# Designing a minibinder for a MarR family regulator

The target is a MarR family transcriptional regulator from Caulobacteraceae, and the site is a largely helical surface rich in arginine. Each arginine offers a flexible hydrocarbon stem and a charged tip that is costly to take out of water. A binder has to accommodate both, along with the polar and nonpolar groups between them.

Target sequence: MTTTDIPLGRAIGLASRKWRLRLDERLRHLDLTQARWHVLLELKKADRMLSQKDLAARIGIEPPTLVRQLDDLERRGLVRREAIEGDRRTNAVYLTEAAGPVLDAILEIAEQVRREITGGLSRDDLATATRVIAHINERLDDK

Starting minibinder, 68 residues: ELEYDVDLLDLSYDKDGNLWAYVEVFNDYDGSYVDLDIPLDGDDSEEEILAKIAYYAAEAAYKHFYLQ

This is the structural model for those sequences.
Amino acid sequence: MTTTDIPLGRAIGLASRKWRLRLDERLRHLDLTQARWHVLLELKKADRMLSQKDLAARIGIEPPTLVRQLDDLERRGLVRREAIEGDRRTNAVYLTEAAGPVLDAILEIAEQVRREITGGLSRDDLATATRVIAHINERLDDK
Amino acid sequence: ELEYDVDLLDLSYDKDGNLWAYVEVFNDYDGSYVDLDIPLDGDDSEEEILAKIAYYAAEAAYKHFYLQ
Repeated sequence: MTTTDIPLGRAIGLASRKWRLRLDERLRHLDLTQARWHVLLELKKADRMLSQKDLAARIGIEPPTLVRQLDDLERRGLVRREAIEGDRRTNAVYLTEAAGPVLDAILEIAEQVRREITGGLSRDDLATATRVIAHINERLDDK
Repeated sequence: ELEYDVDLLDLSYDKDGNLWAYVEVFNDYDGSYVDLDIPLDGDDSEEEILAKIAYYAAEAAYKHFYLQ
């Protein structure tokens, strides 16, 4: 039962989980839970509108939970929602200009966490790890 | 048997005064996960909160990790 390559896949998942938990702890003082900072980052990365359905899938959050998190973000003035023409069931989600400074703070903290976690690793090891993970992601996208 | 972990990431009230636990359910096998909030009662004891988290986490794990 132990002939699989589960250790690498599990190791990647566990590292991702621990990294996100560390970031969540560090972002607590901005009153941003994982859903909220994750939503803002995904919208920034896409640099265009995403439907609520697409956003939920991207961040791995149940749709009703996302709706509640978006309610909070909209109340704070950080996102806005608009009906999508021809689709009454979901909205498009956009960042507002007010989100800019919040995103800057998130990205600064994310960089601090990255430096802490990767401290003591050589540049070559980091480059190799990044290259390996990029290869894995491409193979996962093909199928 | 499903193998998963649960992290309680936040415990907070919404604008209407409802208490929620925000949790992440992590699949130990393949590293996938799902986040959800769980409705709580403001009068719930710690034991009741943990039981609710366990119940909803198991449901989420079954729905997202087993039925996929």

Structures here are computed, and every verdict on binding comes from a prediction about the interface, with nothing measured. Each round applies substitutions to the current lead, the best binder so far.

## Round 1: K to R at position 15, D to N at position 35

Binder K15, in a loop, has no lasting target contact. On the binder's third strand, D35 hydrogen bonds to target Q34, rests against I61 and pairs its backbone with those of G60 and E62.

Predicted affinity is higher, and this variant becomes the current lead. R15 forms a salt bridge with target D71, though near the positive R81, while N35 loses steady contact. The pose shifts, and binder L9 now pairs backbones with target A35. Either the new charge pair or the reseated first strand could explain the gain.

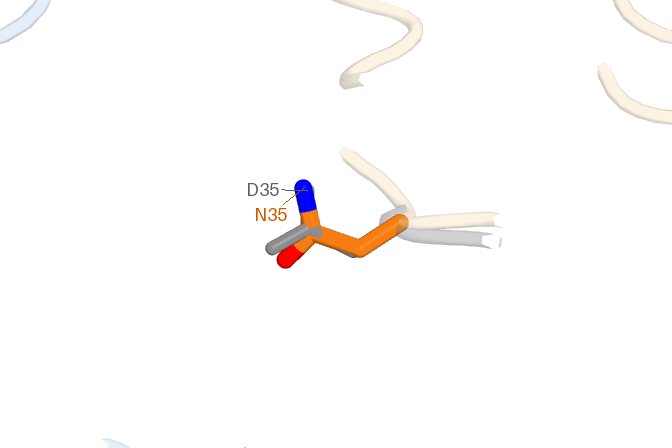
D to N at position 35, with the old binder overlaid on the new pose, the old side chain gray and the new orange; target residues, blue in close-ups, are too distant to appear. In every panel, a dashed line is a polar contact in that particular model; the text goes by what most predictions agree on, which may be fewer bonds.

## Round 2: R to I at position 15, F to Y at position 26, D to A at position 37

Binder R15 pairs with target D71, and second-strand F26 lies against target G13, L14 and R17. Binder D37, on the third strand, hydrogen bonds to target T65 and pairs with R68.

The variant ranks worse. In a shifted pose, I15 touches target R75, Y26 hydrogen bonds to the backbone of target G13 and L14, and A37 stays against target T65. These contacts probably fail to repay two lost salt bridges and the lost backbone bond to target A35.

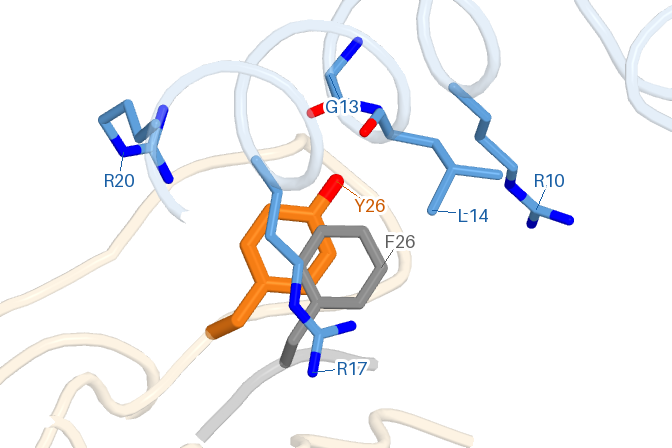
F to Y at position 26, beside target G13, L14 and R17.

## Round 3: S to D at position 12, D to T at position 30

On the binder's first strand, S12 hydrogen bonds to target R68. The binder's loop residue D30 only grazes target G9 and R10.

This pair underperforms badly in silico and yields no reliable pose. Aspartate might seem suited to a nearby arginine, but target D72 is also close and could repel it.

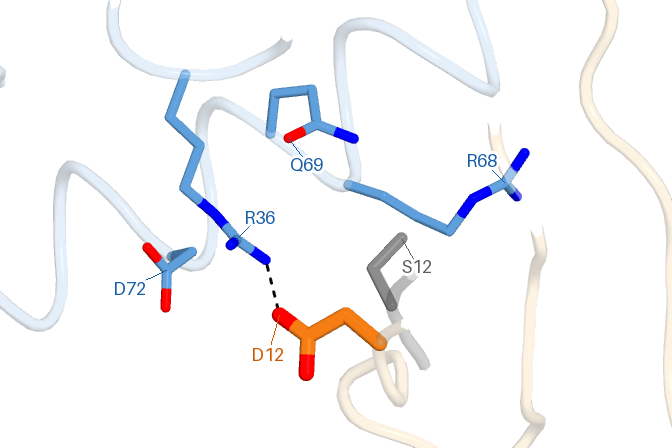
S to D at position 12, with target R36, R68, Q69 and D72.

## Round 4: L to I at position 2, V to A at position 6, R to D at position 15, D to E at position 37

Binder L2 and V6 make no persistent target contact, whereas R15 and D37 form salt bridges with target D71 and R68, respectively.

Predicted affinity is far lower, and the binder's placement is uncertain. Reversing the charge facing target D71 is a plausible cause, though the substitutions cannot be separated.

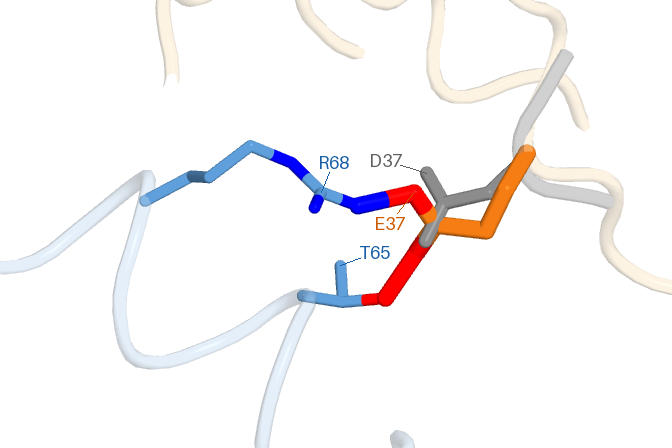
D to E at position 37, near target T65 and R68.

## Round 5: D to S at position 10, E to K at position 24

Binder D10, on the first strand, hydrogen bonds to target T33, touches A35 and pairs with R36. On the binder's second strand, E24 pairs with target R20.

The design ranks far worse, with no dependable pose. It removes two acids that face arginines and adds a positive charge, which likely spoils the electrostatic match.

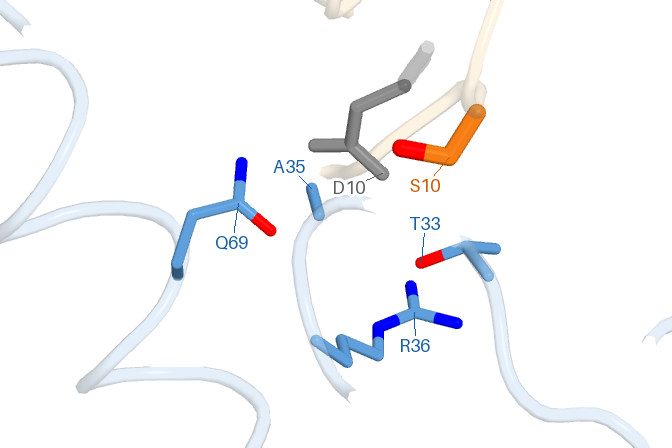
D to S at position 10, with target T33, A35 and R36.

## Round 6: L to F at position 9, Y to W at position 13

Both sit on the binder's first strand. L9 rests on target Q34 and pairs backbones with A35, while binder Y13 brushes target R68.

In silico, the variant underperforms by a wide margin. F9 still touches target Q34, but its backbone bonds to T33 in place of A35, and binder L11 loses its backbone bond to target R36. W13 remains peripheral. The bulkier phenyl ring may unseat the strand.

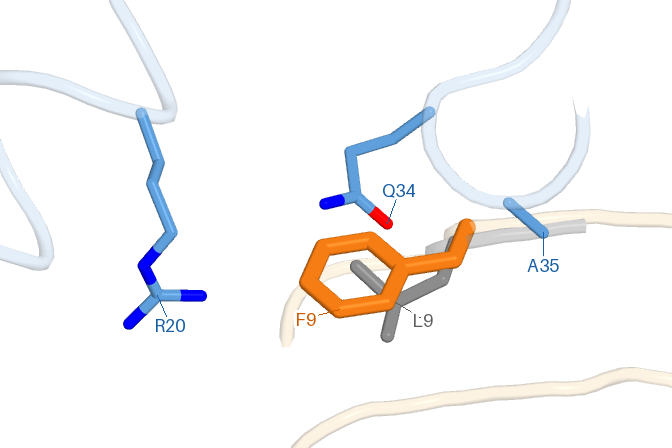
L to F at position 9, beside target R20, Q34 and A35.

## Round 7: Y to W at position 13, F to E at position 26

Binder Y13 scarcely reaches target R68, while binder F26 covers target G13, L14 and R17.

The result is much lower predicted affinity and no trustworthy pose. Glycine leaves room on a helix for a flat ring, and glutamate probably fills that space poorly, even with an arginine nearby.

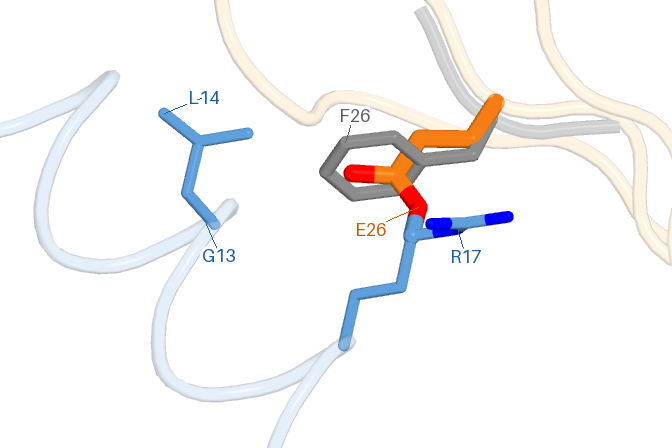
F to E at position 26, with target G13, L14 and R17.

## Round 8: L to F at position 9, F to Q at position 26

Binder L9 meets target Q34 and A35, and binder F26 lies over the patch around target G13.

This combination ranks far worse and cannot be placed with confidence. Crowding at position 9 and lost nonpolar contact at position 26 may both contribute.

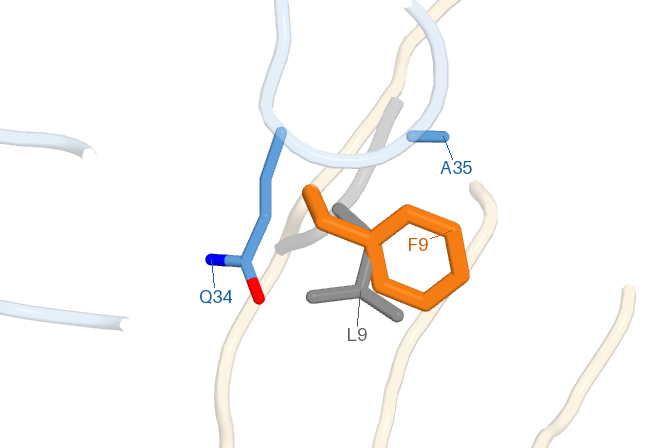
L to F at position 9, overlaid on the earlier pose beside target Q34 and A35.

## Round 9: S to E at position 12, R to D at position 15, D to E at position 37

Binder S12 and D37 both engage target R68, and binder R15 pairs with target D71.

Predicted affinity falls steeply, leaving no credible pose. The added acids would face target D71 and D72, so local repulsion is a reasonable suspicion.

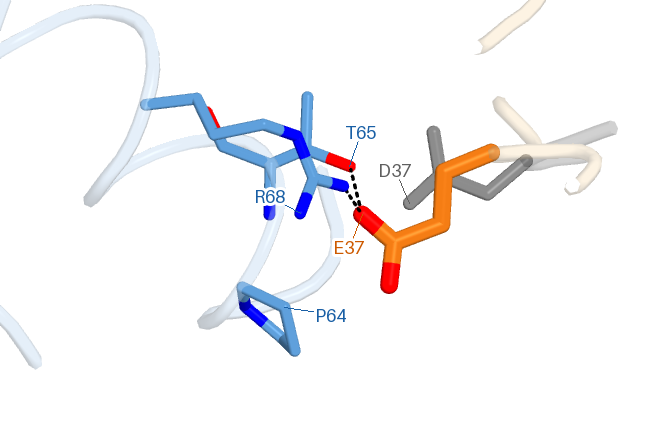
D to E at position 37, with target P64, T65 and R68.

## Round 10: E to N at position 3, D to L at position 28, Y to D at position 29, D to T at position 30

All lie in binder loops. E3 has no steady partner, D28 and Y29 hydrogen bond through their backbones to target R10, and binder D30 skims target G9 and R10.

The variant outperforms the current lead in silico, and all four substitutions carry forward. The contacts are unchanged and do not explain the gain, although backbone bonds can survive a change of side chain. Since T30 is tolerated here, suspicion for round 3 falls more on position 12.

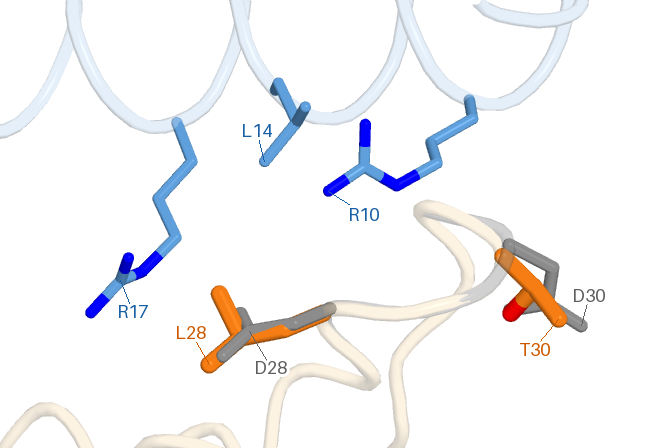
D to L at position 28 and D to T at position 30, with target R10, L14 and R17.

## Round 11: E to M at position 24, S to T at position 32, F to W at position 65

Binder E24 forms a salt bridge with target R20. Neither binder S32, on the third strand, nor F65, in the helix, contacts the target consistently.

This design ranks better and takes over as the current lead. M24 lies against target R20, which gains a salt bridge with binder D7, while T32 and W65 stay out of steady contact. The arginine may benefit from having both a nonpolar neighbor and a counter-charge, though no substitution is tested alone.

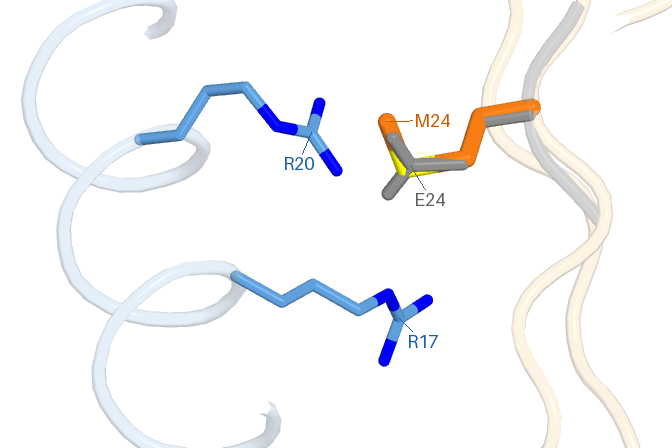
E to M at position 24, beside target R17 and R20.

## Round 12: D to Q at position 5, D to W at positions 7 and 10, F to Y at position 26

The binder's first-strand aspartates all meet target arginines: D5 pairs with R17, D7 with R17 and R20, and D10 with R36. Binder F26 covers the patch around target G13.

Predicted affinity is far lower, and no convincing pose emerges. Stripping out this row of counter-charges is the likeliest cause, perhaps compounded by bulk.

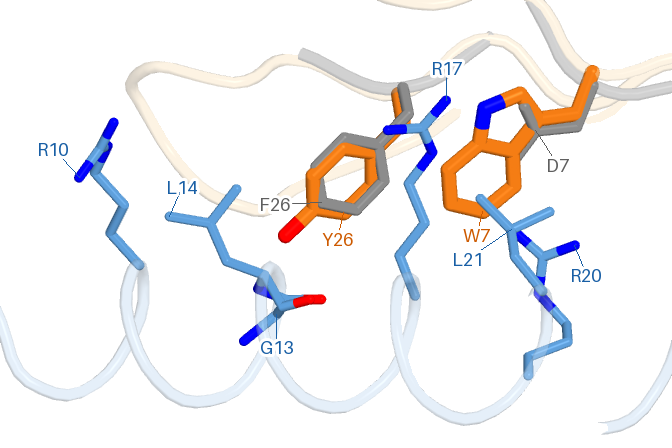
D to W at position 7 and F to Y at position 26, overlaid on the earlier pose near target G13, L14, R17 and R20.

## Round 13: L to F at position 9, D to E at position 10

Together, binder L9 and D10 hold the target stretch from T33 to R36.

The pair underperforms heavily in silico. F9 touches target R20 and Q34, and binder E10 keeps the bonds to target T33 and R36. However, both lose target A35, and binder L11 loses its backbone bond to target R36. The resemblance to round 6 suggests that phenylalanine disturbs the strand's alignment.

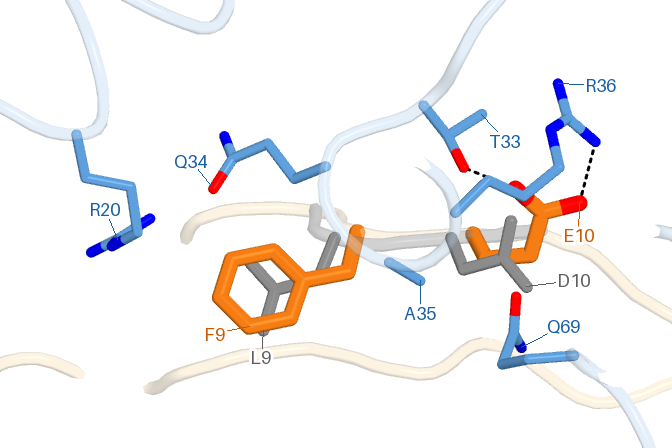
L to F at position 9 and D to E at position 10, with target R20 and T33 through R36.

## Round 14: D to Y at position 10, L to R at position 28

Binder D10 engages target T33, A35 and R36, while the backbone of binder L28 bonds to target R10.

The ranking is much worse, and the pose is unresolved. Tyrosine cannot replace the salt bridge, and the added arginine may repel target R10.

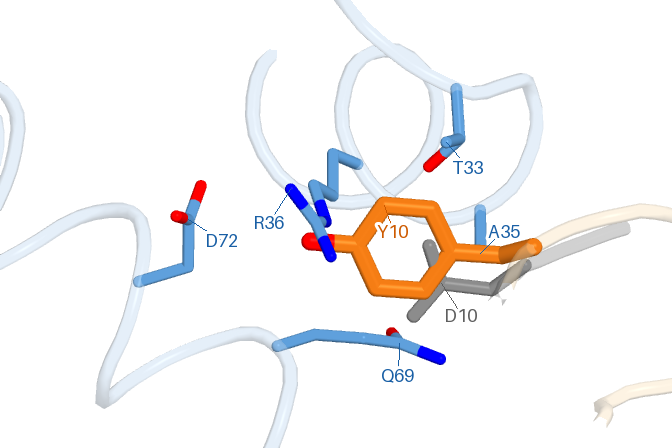
D to Y at position 10, overlaid on the earlier pose near target T33, A35 and R36.

## Round 15: L to T at position 9, S to A at position 12, D to E at position 29

Binder L9 contacts target Q34 and A35. Binder S12 bonds to target R68, and the backbone of binder D29 to target R10.

Predicted affinity drops sharply. T9 pairs backbones with target Q34 and A35, binder A12 touches target D72, and E29 keeps its backbone bond. Despite new hydrogen bonds elsewhere, binder Y22 loses target I61 and binder D10 approaches the like-charged target D72. Those changes, with the missing serine hydroxyl, may outweigh the additions.

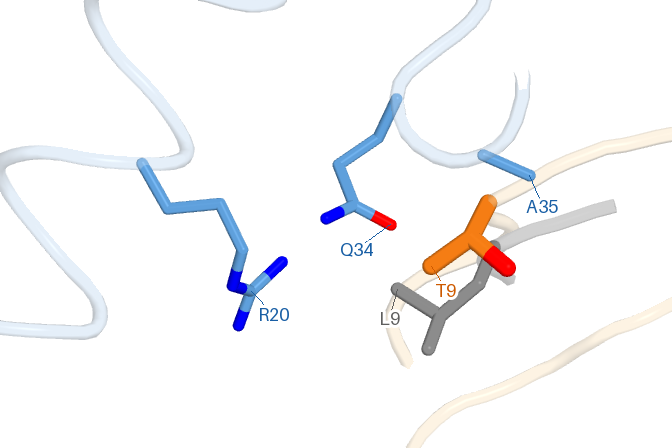
L to T at position 9, beside target R20, Q34 and A35.

## Round 16: D to V at position 7, L to P at position 9, R to E at position 15, G to F at position 31

Binder D7 pairs with target R17 and R20, binder L9 with the backbone of target A35, and binder R15 with target D71. On the binder's third strand, G31 lightly touches target R10 and G13.

The variant ranks far worse and lacks a reliable pose. Lost salt bridges, proline's missing backbone NH and crowding at position 31 could each be responsible.

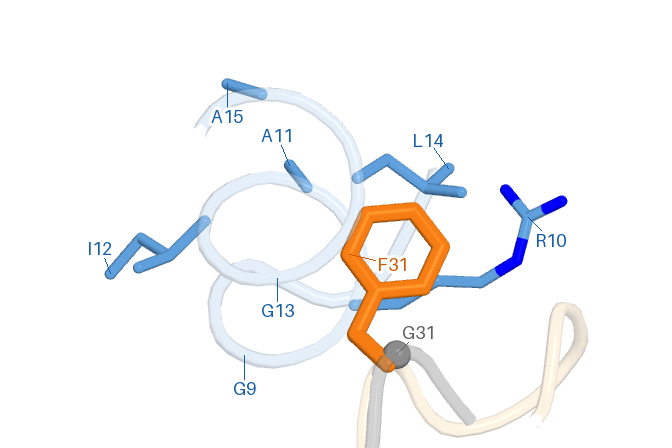
G to F at position 31, overlaid on the earlier pose against target G9 through A15.

## Round 17: D to N at position 10, D to Y at position 29

Binder D10 meets target T33, A35 and R36, and binder D29 offers its backbone to target R10.

Predicted affinity is much lower, with no clear placement. An earlier lead already carried Y29, which points toward position 10: asparagine has nearly aspartate's shape but lacks its charge.

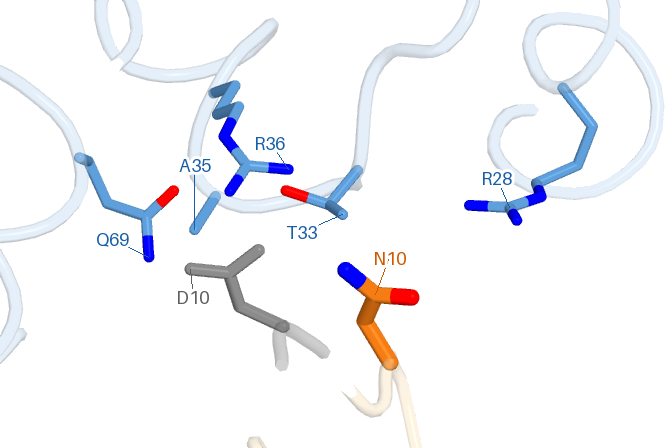
D to N at position 10, with target T33, A35 and R36.

## Round 18: D to E at positions 10 and 37, S to E at position 12, F to Y at position 26

Binder D10 pairs with target R36, binder S12 and D37 share target R68, and binder F26 rests over target G13.

This set greatly underperforms in silico, and its pose is uncertain. Longer acids may fit poorly, and E12 may repel target D72.

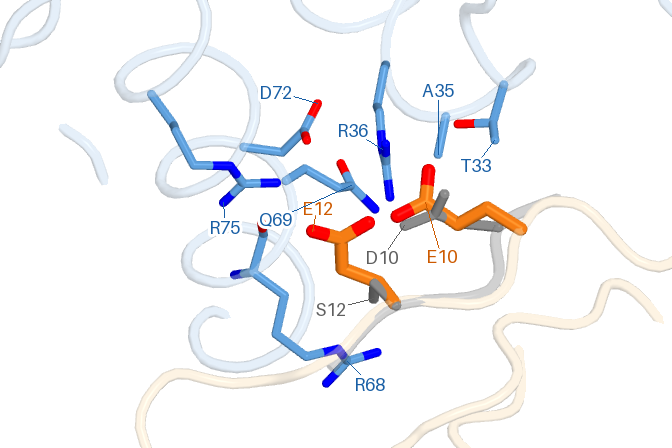
D to E at position 10 and S to E at position 12, overlaid on the earlier pose near target T33, R36, R68 and D72.

## The final design

The best design is the lead from round 11, which also carries the substitutions of rounds 1 and 10. It ranks far better than the start, and its interface is predicted with confidence.

Final sequence: ELNYDVDLLDLSYDRDGNLWAYVMVFNLDTGTYVNLDIPLDGDDSEEEILAKIAYYAAEAAYKHWYLQ

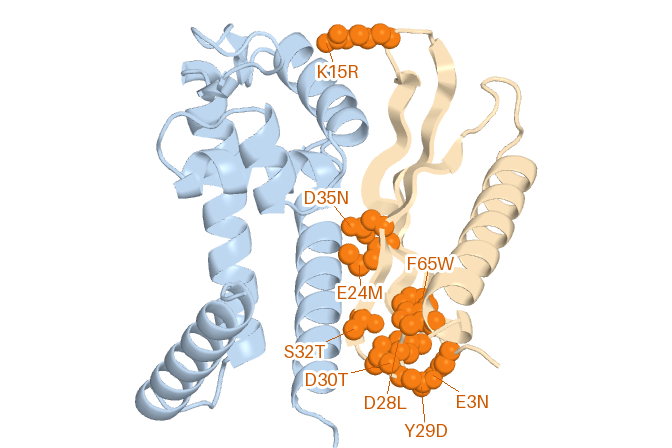
The final complex, with the target pale blue, the binder pale orange and side chains that differ from the start as orange spheres.

## What the predictions favor

Because substitutions always come in groups, preferences at single positions are inferences. The predictions favor a first strand that bonds through its backbone to target A35 and R36, with leucine at binder position 9. They favor aspartates at binder positions 5, 7, 10 and 37, facing target R17, R20, R36 and R68. Near the target's acidic D71 and D72, they prefer serine at binder position 12 and arginine at 15.

Packing comes from binder F26 over target G13, L14 and R17, binder M24 against target R20, and the untested binder aromatics W20 and Y22. The binder loop at positions 28 to 30 works mainly through its backbone and accepts some variation.

The predictions argue against replacing L9 or F26, neutralizing or lengthening the interface aspartates, adding acids at positions 12 and 15, and putting positive charges at positions 24 and 28.